User: The target is a B-like cyclin from Pentapetalae.

Target sequence: MIYTTIDTFYLTDQQLTNSPSRKDGIDEATETTLRIYGCDLIQESGILLRLPQAVIATAQVLFHRFYCKKSFAQFNVKKVAASCVWLASKLEENPRKARQVLIIFHRMECKRENLPMEYLDFYSKV

Starting nanobody: EVQLVESGGGVVQPGGSLRLSCVASRISVRNHIIAWYRQTPGNQRDWLATILSSGSISYADSVKGRFTVSRDNAKNTVYLQMNSLRPEDTALYYCRDYTDDYWGQGTLVTVSS

A model of the two together, with the target as the first chain:
């Protein structure tokens, strides 16, 4: 099991207190929980896509860097996580098509909510 | 389709109390990160409180001690208990599901003397 250390997640004290999410009023505990949730989505989707752990780790780094510059109040955690998985796969020369990534995220949502695949109608709009 | 429906808003005197409800459909609130926001005309929505899937709750400093969030998983509902209300609490109150990026339509709270 590849361990992604918190060191790739390190921010200066100034970055932590001045993050875009904190400026939008989202507190530290909420931001931390959303970061963990997004990383869990990336891990689960990466395993389902059969991506190497190095690609998964890259996606998680991209995810954390994105939210150093953007707010969780304005950018949905699931959409950003999916984008990071797709981009990391391309950057690490282990590409998955955007449709493959979206299908996997849709399946994960259906499983978590115990809903039929067609209920979300996700593929008809993408 | 995921829906969040707020209710319980109304007119109340300063010092009064109201309890708002956020009822969810097509998701289980126990597995989601749900927040309360409010908005006055011409301003962005202000974060008030978040309840995590774990049940842990965080509050904005402006409402800490006066507002309390709770969750009833059986009713699929998140509550906002508002006490010691002030005229500056007058706003349109929303619940938000961070997990799926959905907002309710809002419920109006007016605090007037």
């Amino acid at each position: 099991m590849i361990y992604t250390t918190i060191d790739t997640f390190y921010l200066t004290d100034q970055q932590l207190t001045n993050s875009p999410s904190r400026k939008d009023g989202i507190d530290e505990a909420t931001e931390t929980t959303l970061r963990i949730y997004g990383c869990d989505l990336i891990q689960e989707s990466g395993i389902l896509l059969r991506l190497p752990q190095a690609v998964i780790a890259t996606a998680q780094v991209l995810f954390h860097r994105f939210y150093c510059k953007k707010s969780f109040a304005q950018f949905n955690v699931k959409k950003v996580a999916a984008s990071c998985v797709w981009l990391a796969s391309k950057l690490e020369e282990n590409p998955r098509k955007a449709r493959q990534v979206l299908i996997i995220f849709h399946r994960m949502e259906c499983k978590r909510e115990n809903l039929p695949m067609e209920y979300l109608d996700f593929y008809s709009k993408v | 389709e995921v829906q969040l429906v707020e209710s319980g808003g109304g007119v109340v005197q300063p010092g009064g109390s109201l309890r708002l409800s956020c009822v969810a459909s097509r998701i289980s609130v126990r597995n989601h990160i749900i927040a309360w926001y409010r908005q006055t005309p011409g301003n962005q929505r202000d974060w008030l409180a978040t309840i995590l899937s774990s049940g842990s709750i965080s509050y904005a400093d402006s409402v800490k001690g006066r507002f309390t969030v709770s969750r009833d998983n059986a009713k699929n509902t998140v509550y906002l208990q508002m006490n010691s209300l002030r005229p500056e609490d007058t706003a349109l109150y929303y619940c938000r599901d961070y997990t799926d990026d959905y907002w309710g339509q809002g419920t109006l709270v007016t605090v007037s003397s």

All structures and binding effects here are predicted from modelled interfaces, not measured.

Numbering each chain sequentially, how does the nanobody mutation I27W affect the favourability of binding?

Reply: It is predicted to stay about the same. With either isoleucine or the larger tryptophan at this CDR1 position, the nanobody has no reliable placement on the target. The starting design remains the incumbent.

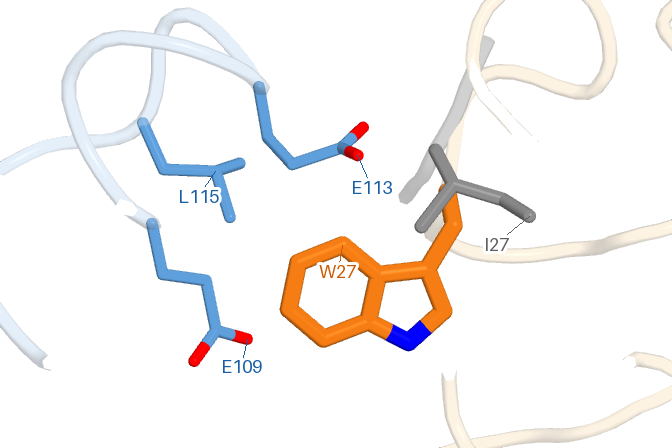
I27W beside target E109, E113 and L115, with the old side chain gray, the new one orange and target residues blue. In every panel, a dashed line is a polar contact in that particular model; some don't hold up in repeat predictions, and the text doesn't count them.

User: Does the R26V, S28Q design bind more tightly or more loosely than the incumbent?

Reply: More tightly, by prediction, and it becomes the incumbent. A defined pose emerges, with CDR1's V26 against target Y119 and Q28 hydrogen bonding to target E113 through both backbone and side chain. Either mutation, or both, may anchor the loop.

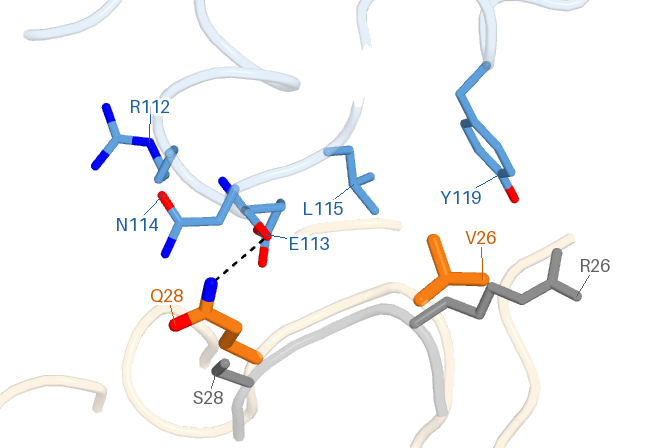
R26V and S28Q with target E113, L115 and Y119.

User: Before I order Q28N with I33S, does the pair hurt binding?

Reply: Yes, predicted binding suffers greatly. Binder Q28 bonds to target E113, and I33, also in CDR1, rests on the target's helical T33 and L34. With a shorter amide and a small polar serine, no dependable pose remains, and either change could be responsible.

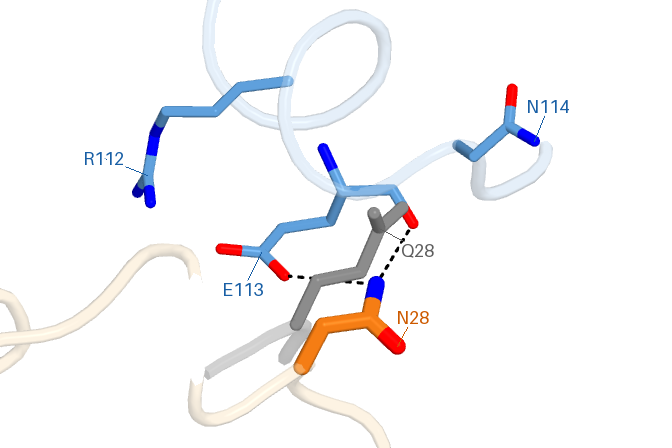
Q28N with target R112, E113 and N114.

User: Is the D101N design worse at binding than the incumbent?

Reply: No, it is predicted to be equivalent, and is not kept. In CDR3, D101 lies against target N76, while the neutral asparagine only grazes target F72 through N76. A backbone hydrogen bond to N76 passes from binder T99 to D100. The charge at 101 seems dispensable.

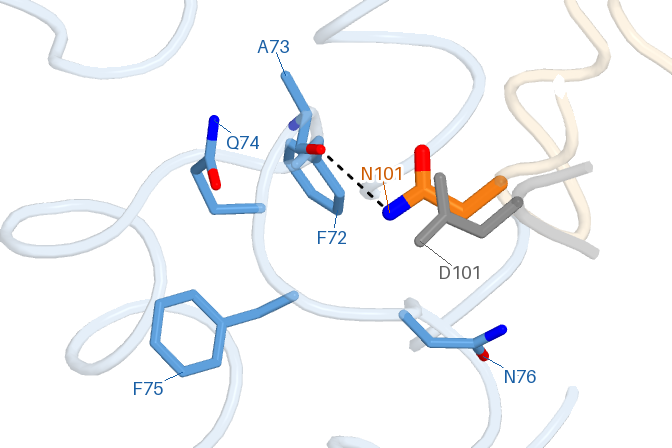
D101N with target F72 through N76.

User: What do I33H and T99S together do to affinity?

Reply: They sharply reduce predicted affinity. Binder I33 contacts target T33 and L34, while CDR3's T99 meets target Y37 and bonds through its backbone to target N76. Both replacements are more polar, which may explain why the nanobody no longer settles into place.

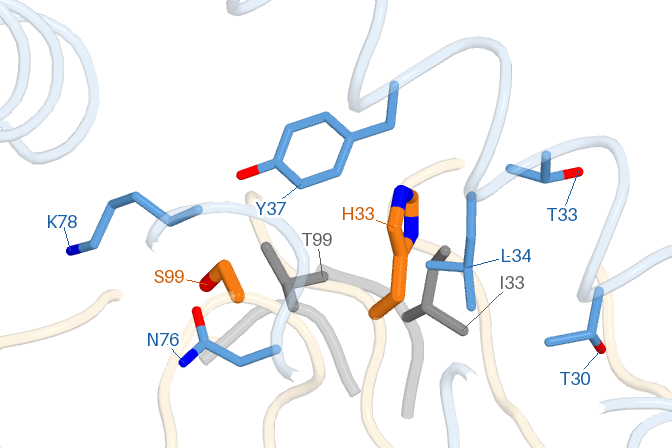
I33H and T99S with target T33, L34, Y37 and N76.

User: If R96Q is made, is the result a stronger or weaker binder?

Reply: Much weaker, as modelled. CDR3's R96 lies against target A73 and hydrogen bonds to its backbone. With glutamine the pose becomes uncertain, so arginine's reach or charge may matter, either for that contact or for the loop's shape.

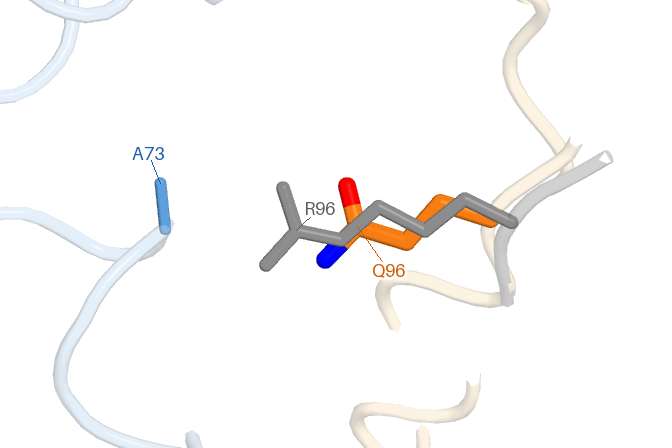
R96Q with target A73.

User: How is the favourability of binding affected by V26R with Q28T?

Reply: It drops steeply in the prediction. This removes both CDR1 residues that arrived with the defined pose, the valine on target Y119 and the glutamine bonded to target E113, and the placement is unreliable again.

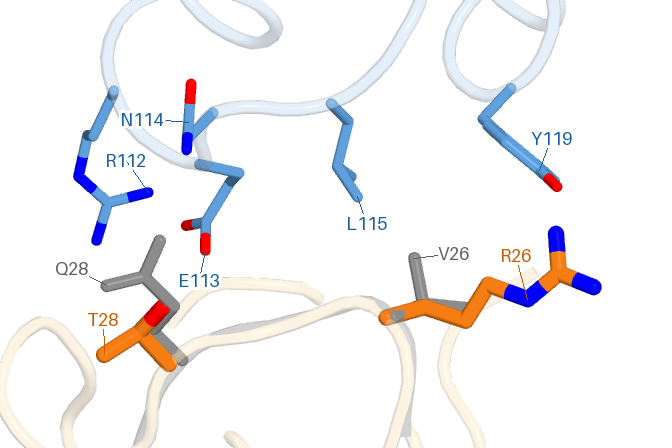
V26R and Q28T with target E113, L115 and Y119.

User: Does T99H with D100Y make binding tighter or looser?

Reply: Looser, by prediction. Binder H99 stays against target Y37 and adds a hydrogen bond to it. Binder Y100 lies on target E109 and E113, but gives up D100's salt bridge to target K78. That ion pair may be worth more than the new contacts.

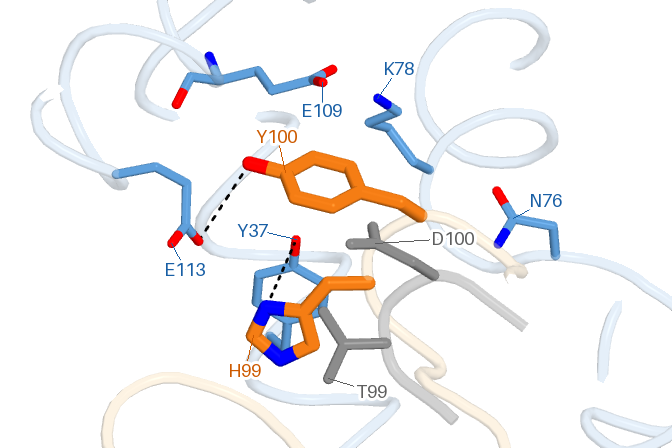
T99H and D100Y with target Y37, K78, E109 and E113.

User: Before Y98F and D100N go on the order sheet, do they hurt binding?

Reply: Yes, binding is expected to suffer. In CDR3, F98 keeps the tyrosine's contacts with target I26, T30 and L34, while N100 reduces the salt bridge with target K78 to a hydrogen bond. Backbone bonds to target Y119 and N76 also go. Removing the like charge near target E109 apparently does not compensate.

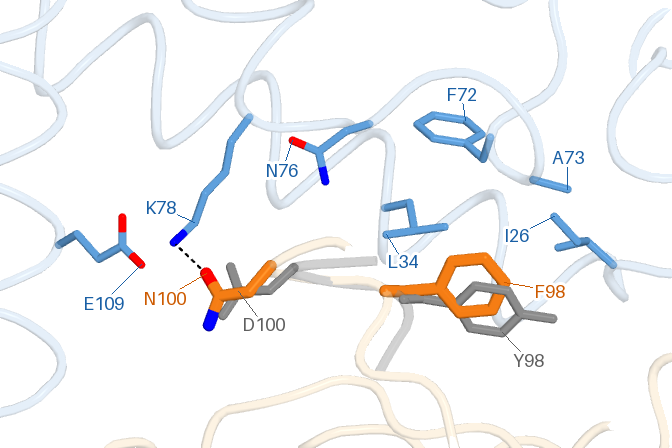
Y98F and D100N with target I26, L34, K78 and E109.

User: Is the T99S, D100E design worse than the incumbent?

Reply: Yes, it is predicted to be worse. Binder E100 preserves the salt bridge to target K78, while S99 trades threonine's packing against target Y37 for a hydrogen bond. The missing methyl group could be the cost, but so could the longer acid, and contacts around target T30 and T33 shift too.

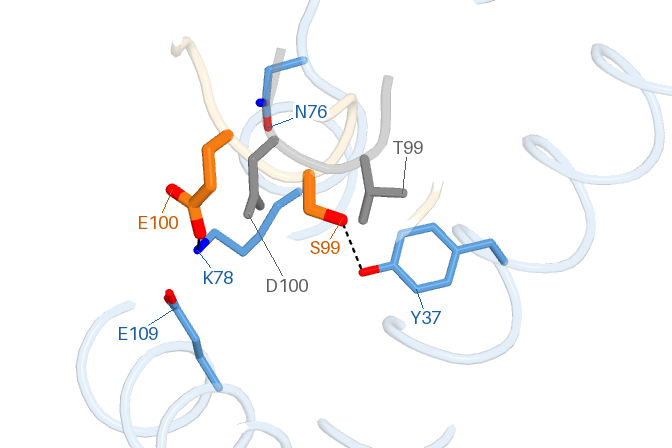
T99S and D100E with target Y37, N76, K78 and E109.

User: What does I33V with T99R do to affinity?

Reply: It reduces computed affinity. Valine trims the side chain touching target T33 and L34, and arginine puts a long cation where threonine meets target Y37. Repulsion from target K78 is conceivable, but there is no trustworthy pose to confirm it.

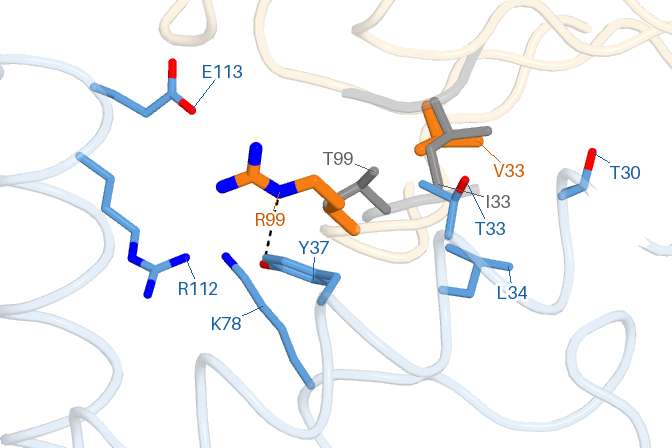
I33V and T99R with target T33, L34, Y37 and K78.

User: Would you call the I33W design stronger or weaker?

Reply: Far weaker, in the prediction. Isoleucine fits against target T33 and L34, whereas tryptophan leaves the nanobody without a settled position. Both are hydrophobic, so size and shape probably matter against this helix.

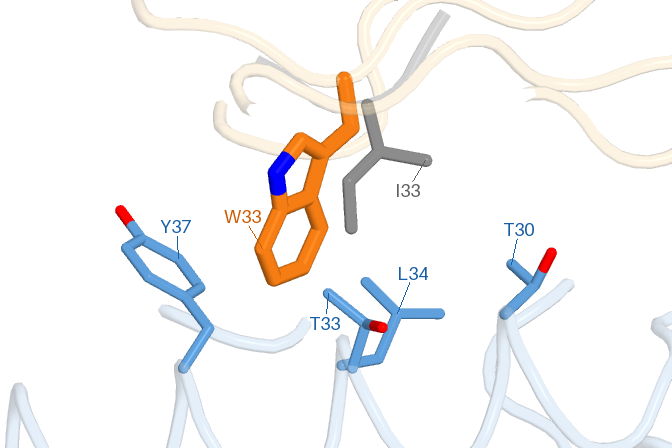
I33W with target T30, T33, L34 and Y37.

User: How does T99I affect the thermodynamic favourability of binding?

Reply: It is predicted to go up, and T99I joins R26V and S28Q in the incumbent. Isoleucine keeps the contact with target Y37 and the backbone bond to target N76, and also reaches target K78, though binder T50 loses touch with target T30. It is branched like threonine but nonpolar, which plausibly suits the tyrosine ring and the lysine's hydrocarbon stem.

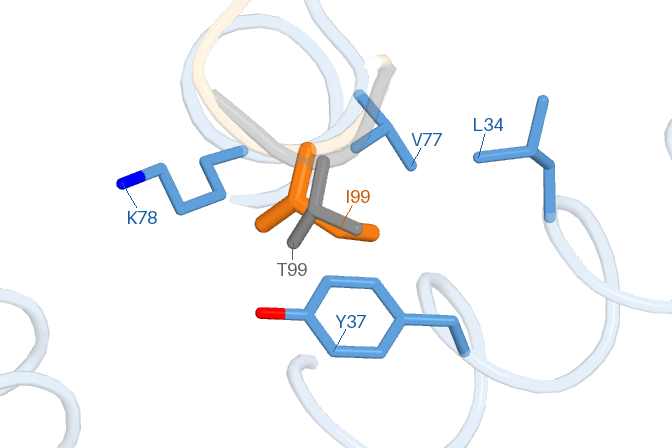
T99I with target L34, Y37, V77 and K78.

User: Does the S53N, Y98H design bind more tightly or more loosely?

Reply: More tightly, as computed, so both mutations are carried forward. CDR2's residue 53 only skims the target before and after, and H98 touches target I26, T30 and L34 just as tyrosine does.

The differences lie elsewhere. Binder I33 gains target T30, and the binder's framework Y37 and W47 hydrogen bond to the target's G25 backbone and D27, respectively. Binder S58 and R96 lose their bonds to target D27 and A73, and binder L52 leaves target T30. This suggests a subtle reseating, which cannot be credited to either mutation alone.

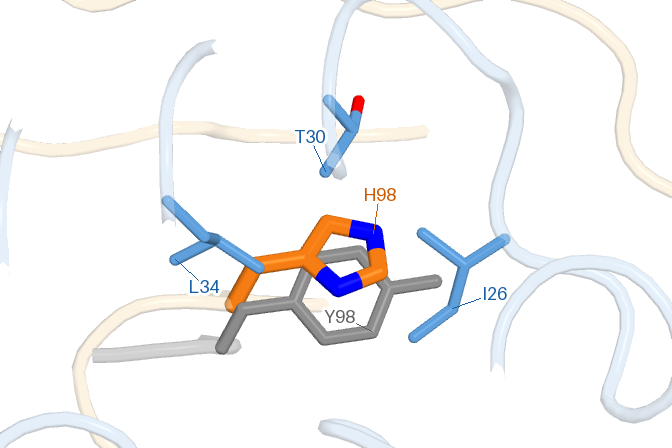
Y98H with target I26, T30 and L34.

User: Before I order Q28A with I99D, does that hurt binding?

Reply: Yes, modelled binding suffers badly. Binder A28 holds target E113 only through its backbone, losing glutamine's side-chain bond and packing. Binder D99 gains a salt bridge to target R112 but abandons the packing against target Y37 and K78. The new ion pair seems a poor exchange for these losses.

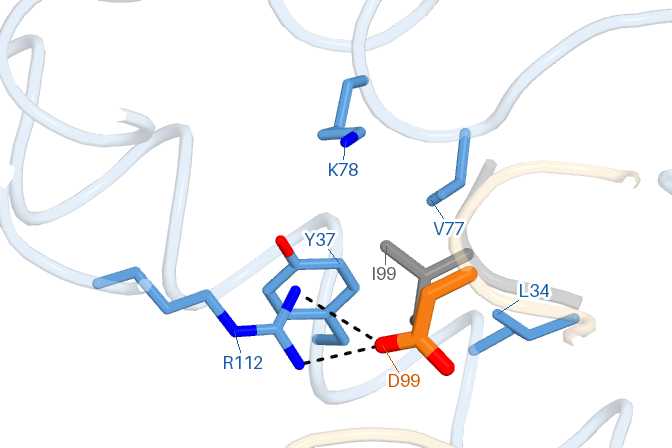
I99D with target Y37, K78 and R112.

User: Is H98F worse at binding than the incumbent?

Reply: Yes, it is predicted to be worse. Both rings touch target I26, T30 and L34, so the local contacts do not explain it. Several changes that accompany S53N and Y98H are reversed, including the bond from binder Y37 to target G25. Histidine's smaller, polar ring may support that seating.

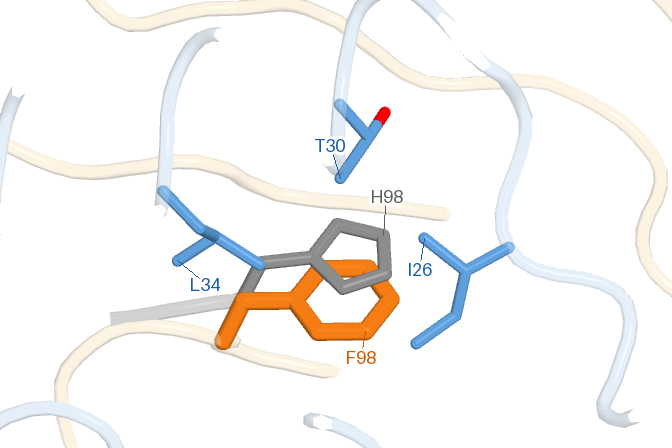
H98F with target I26, T30 and L34.

User: What do I27R and H32Y do to affinity?

Reply: They greatly reduce predicted affinity. In CDR1, R27 keeps isoleucine's contact with target E113 and adds a salt bridge to target E109, but also approaches the positive target K78. Binder Y32 merely brushes E113, losing histidine's hydrogen bond. Repulsion, the lost bond or both may outweigh the gains.

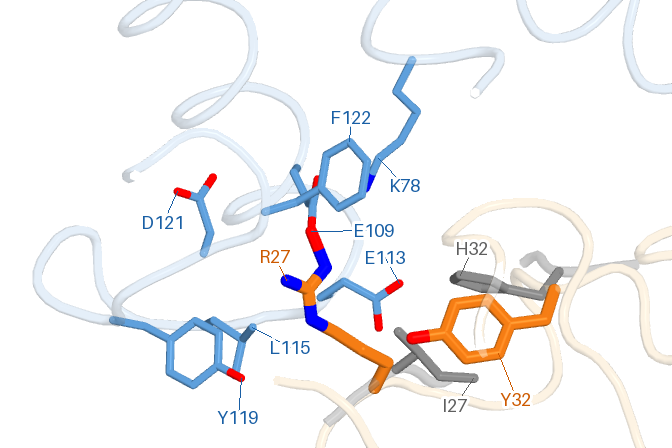
I27R and H32Y with target K78, E109 and E113.

User: With H98Q and D100T, is the binder stronger or weaker?

Reply: Weaker, by prediction. Binder Q98 retains target T30 but loses I26 and L34, and T100 hardly reaches target K78, so the salt bridge is gone. Losing either the ring or the charge could account for this.

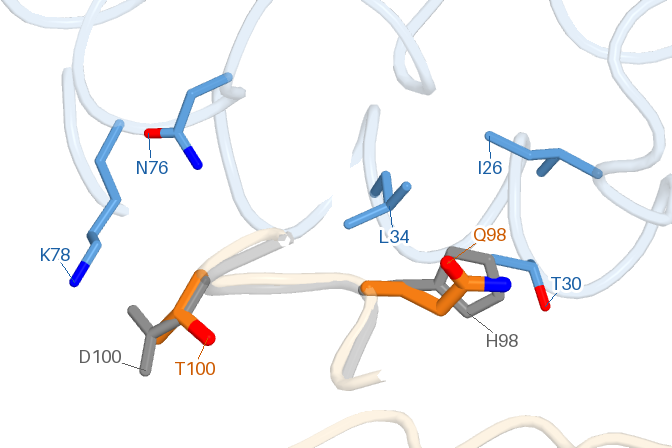
H98Q and D100T with target I26, T30, L34 and K78.

User: How is the favourability of binding affected by R96P with H98F?

Reply: It is predicted to fall steeply. Binder F98 keeps its neighbours, target I26, T30 and L34, while P96 has no lasting target contact, and hydrogen bonds to target D27 and Y119 disappear. H98F alone costs less, which implicates the proline. Since R96 only grazes target A73 in this incumbent, a disturbed CDR3 base is a plausible cause.

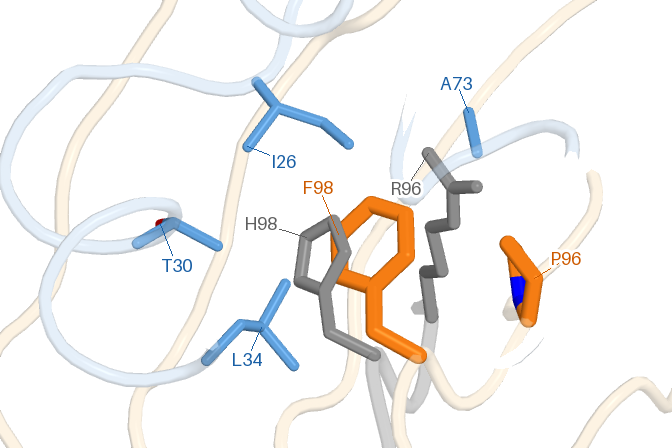
R96P and H98F with target I26, T30, L34 and A73.

User: Which design is best overall, and what does this target want from a binder?

Reply: The best carries R26V, S28Q, S53N, Y98H and T99I. It is predicted to bind far better than the start, with a confidently modelled interface.

Its sequence: EVQLVESGGGVVQPGGSLRLSCVASVIQVRNHIIAWYRQTPGNQRDWLATILNSGSISYADSVKGRFTVSRDNAKNTVYLQMNSLRPEDTALYYCRDHIDDYWGQGTLVTVSS

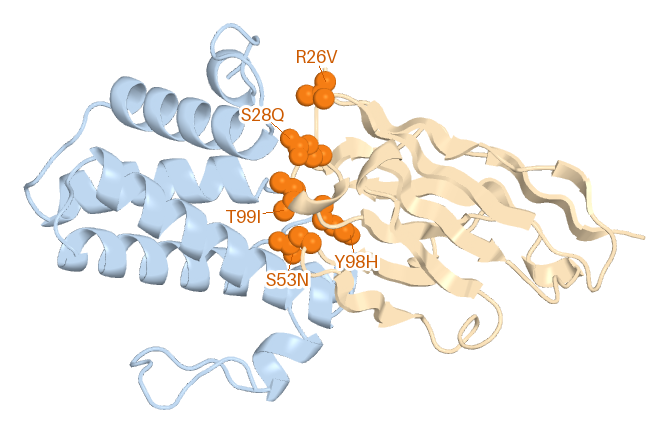
The final complex, with the target pale blue, the binder pale orange and side chains that differ from the start as orange spheres.

In CDR1, the predictions favor valine at 26 against target Y119, hydrogen-bonding glutamine at 28 and histidine at 32 for target E113, and a medium-sized hydrophobic isoleucine at 33 on target T30, T33 and L34.

In CDR3, they favor arginine at 96, perhaps for loop shape, and histidine at 98 against target I26, T30 and L34. Position 99 does best with nonpolar isoleucine against target Y37 and K78, and 100 with aspartate pairing with that lysine. Binder Y37, W47, T50 and L52 extend the interface toward target G25, D27 and A29, though no mutation tests them.

The predictions argue most directly against tryptophan at 33, glutamine at 96 and phenylalanine at 98. From paired mutations, and so less certainly, they also discourage shortening 28, putting polar residues at 33, proline at 96 or a charge at 99, and replacing the aspartate at 100. They give no support to adding a salt bridge at the expense of existing packing and hydrogen bonds.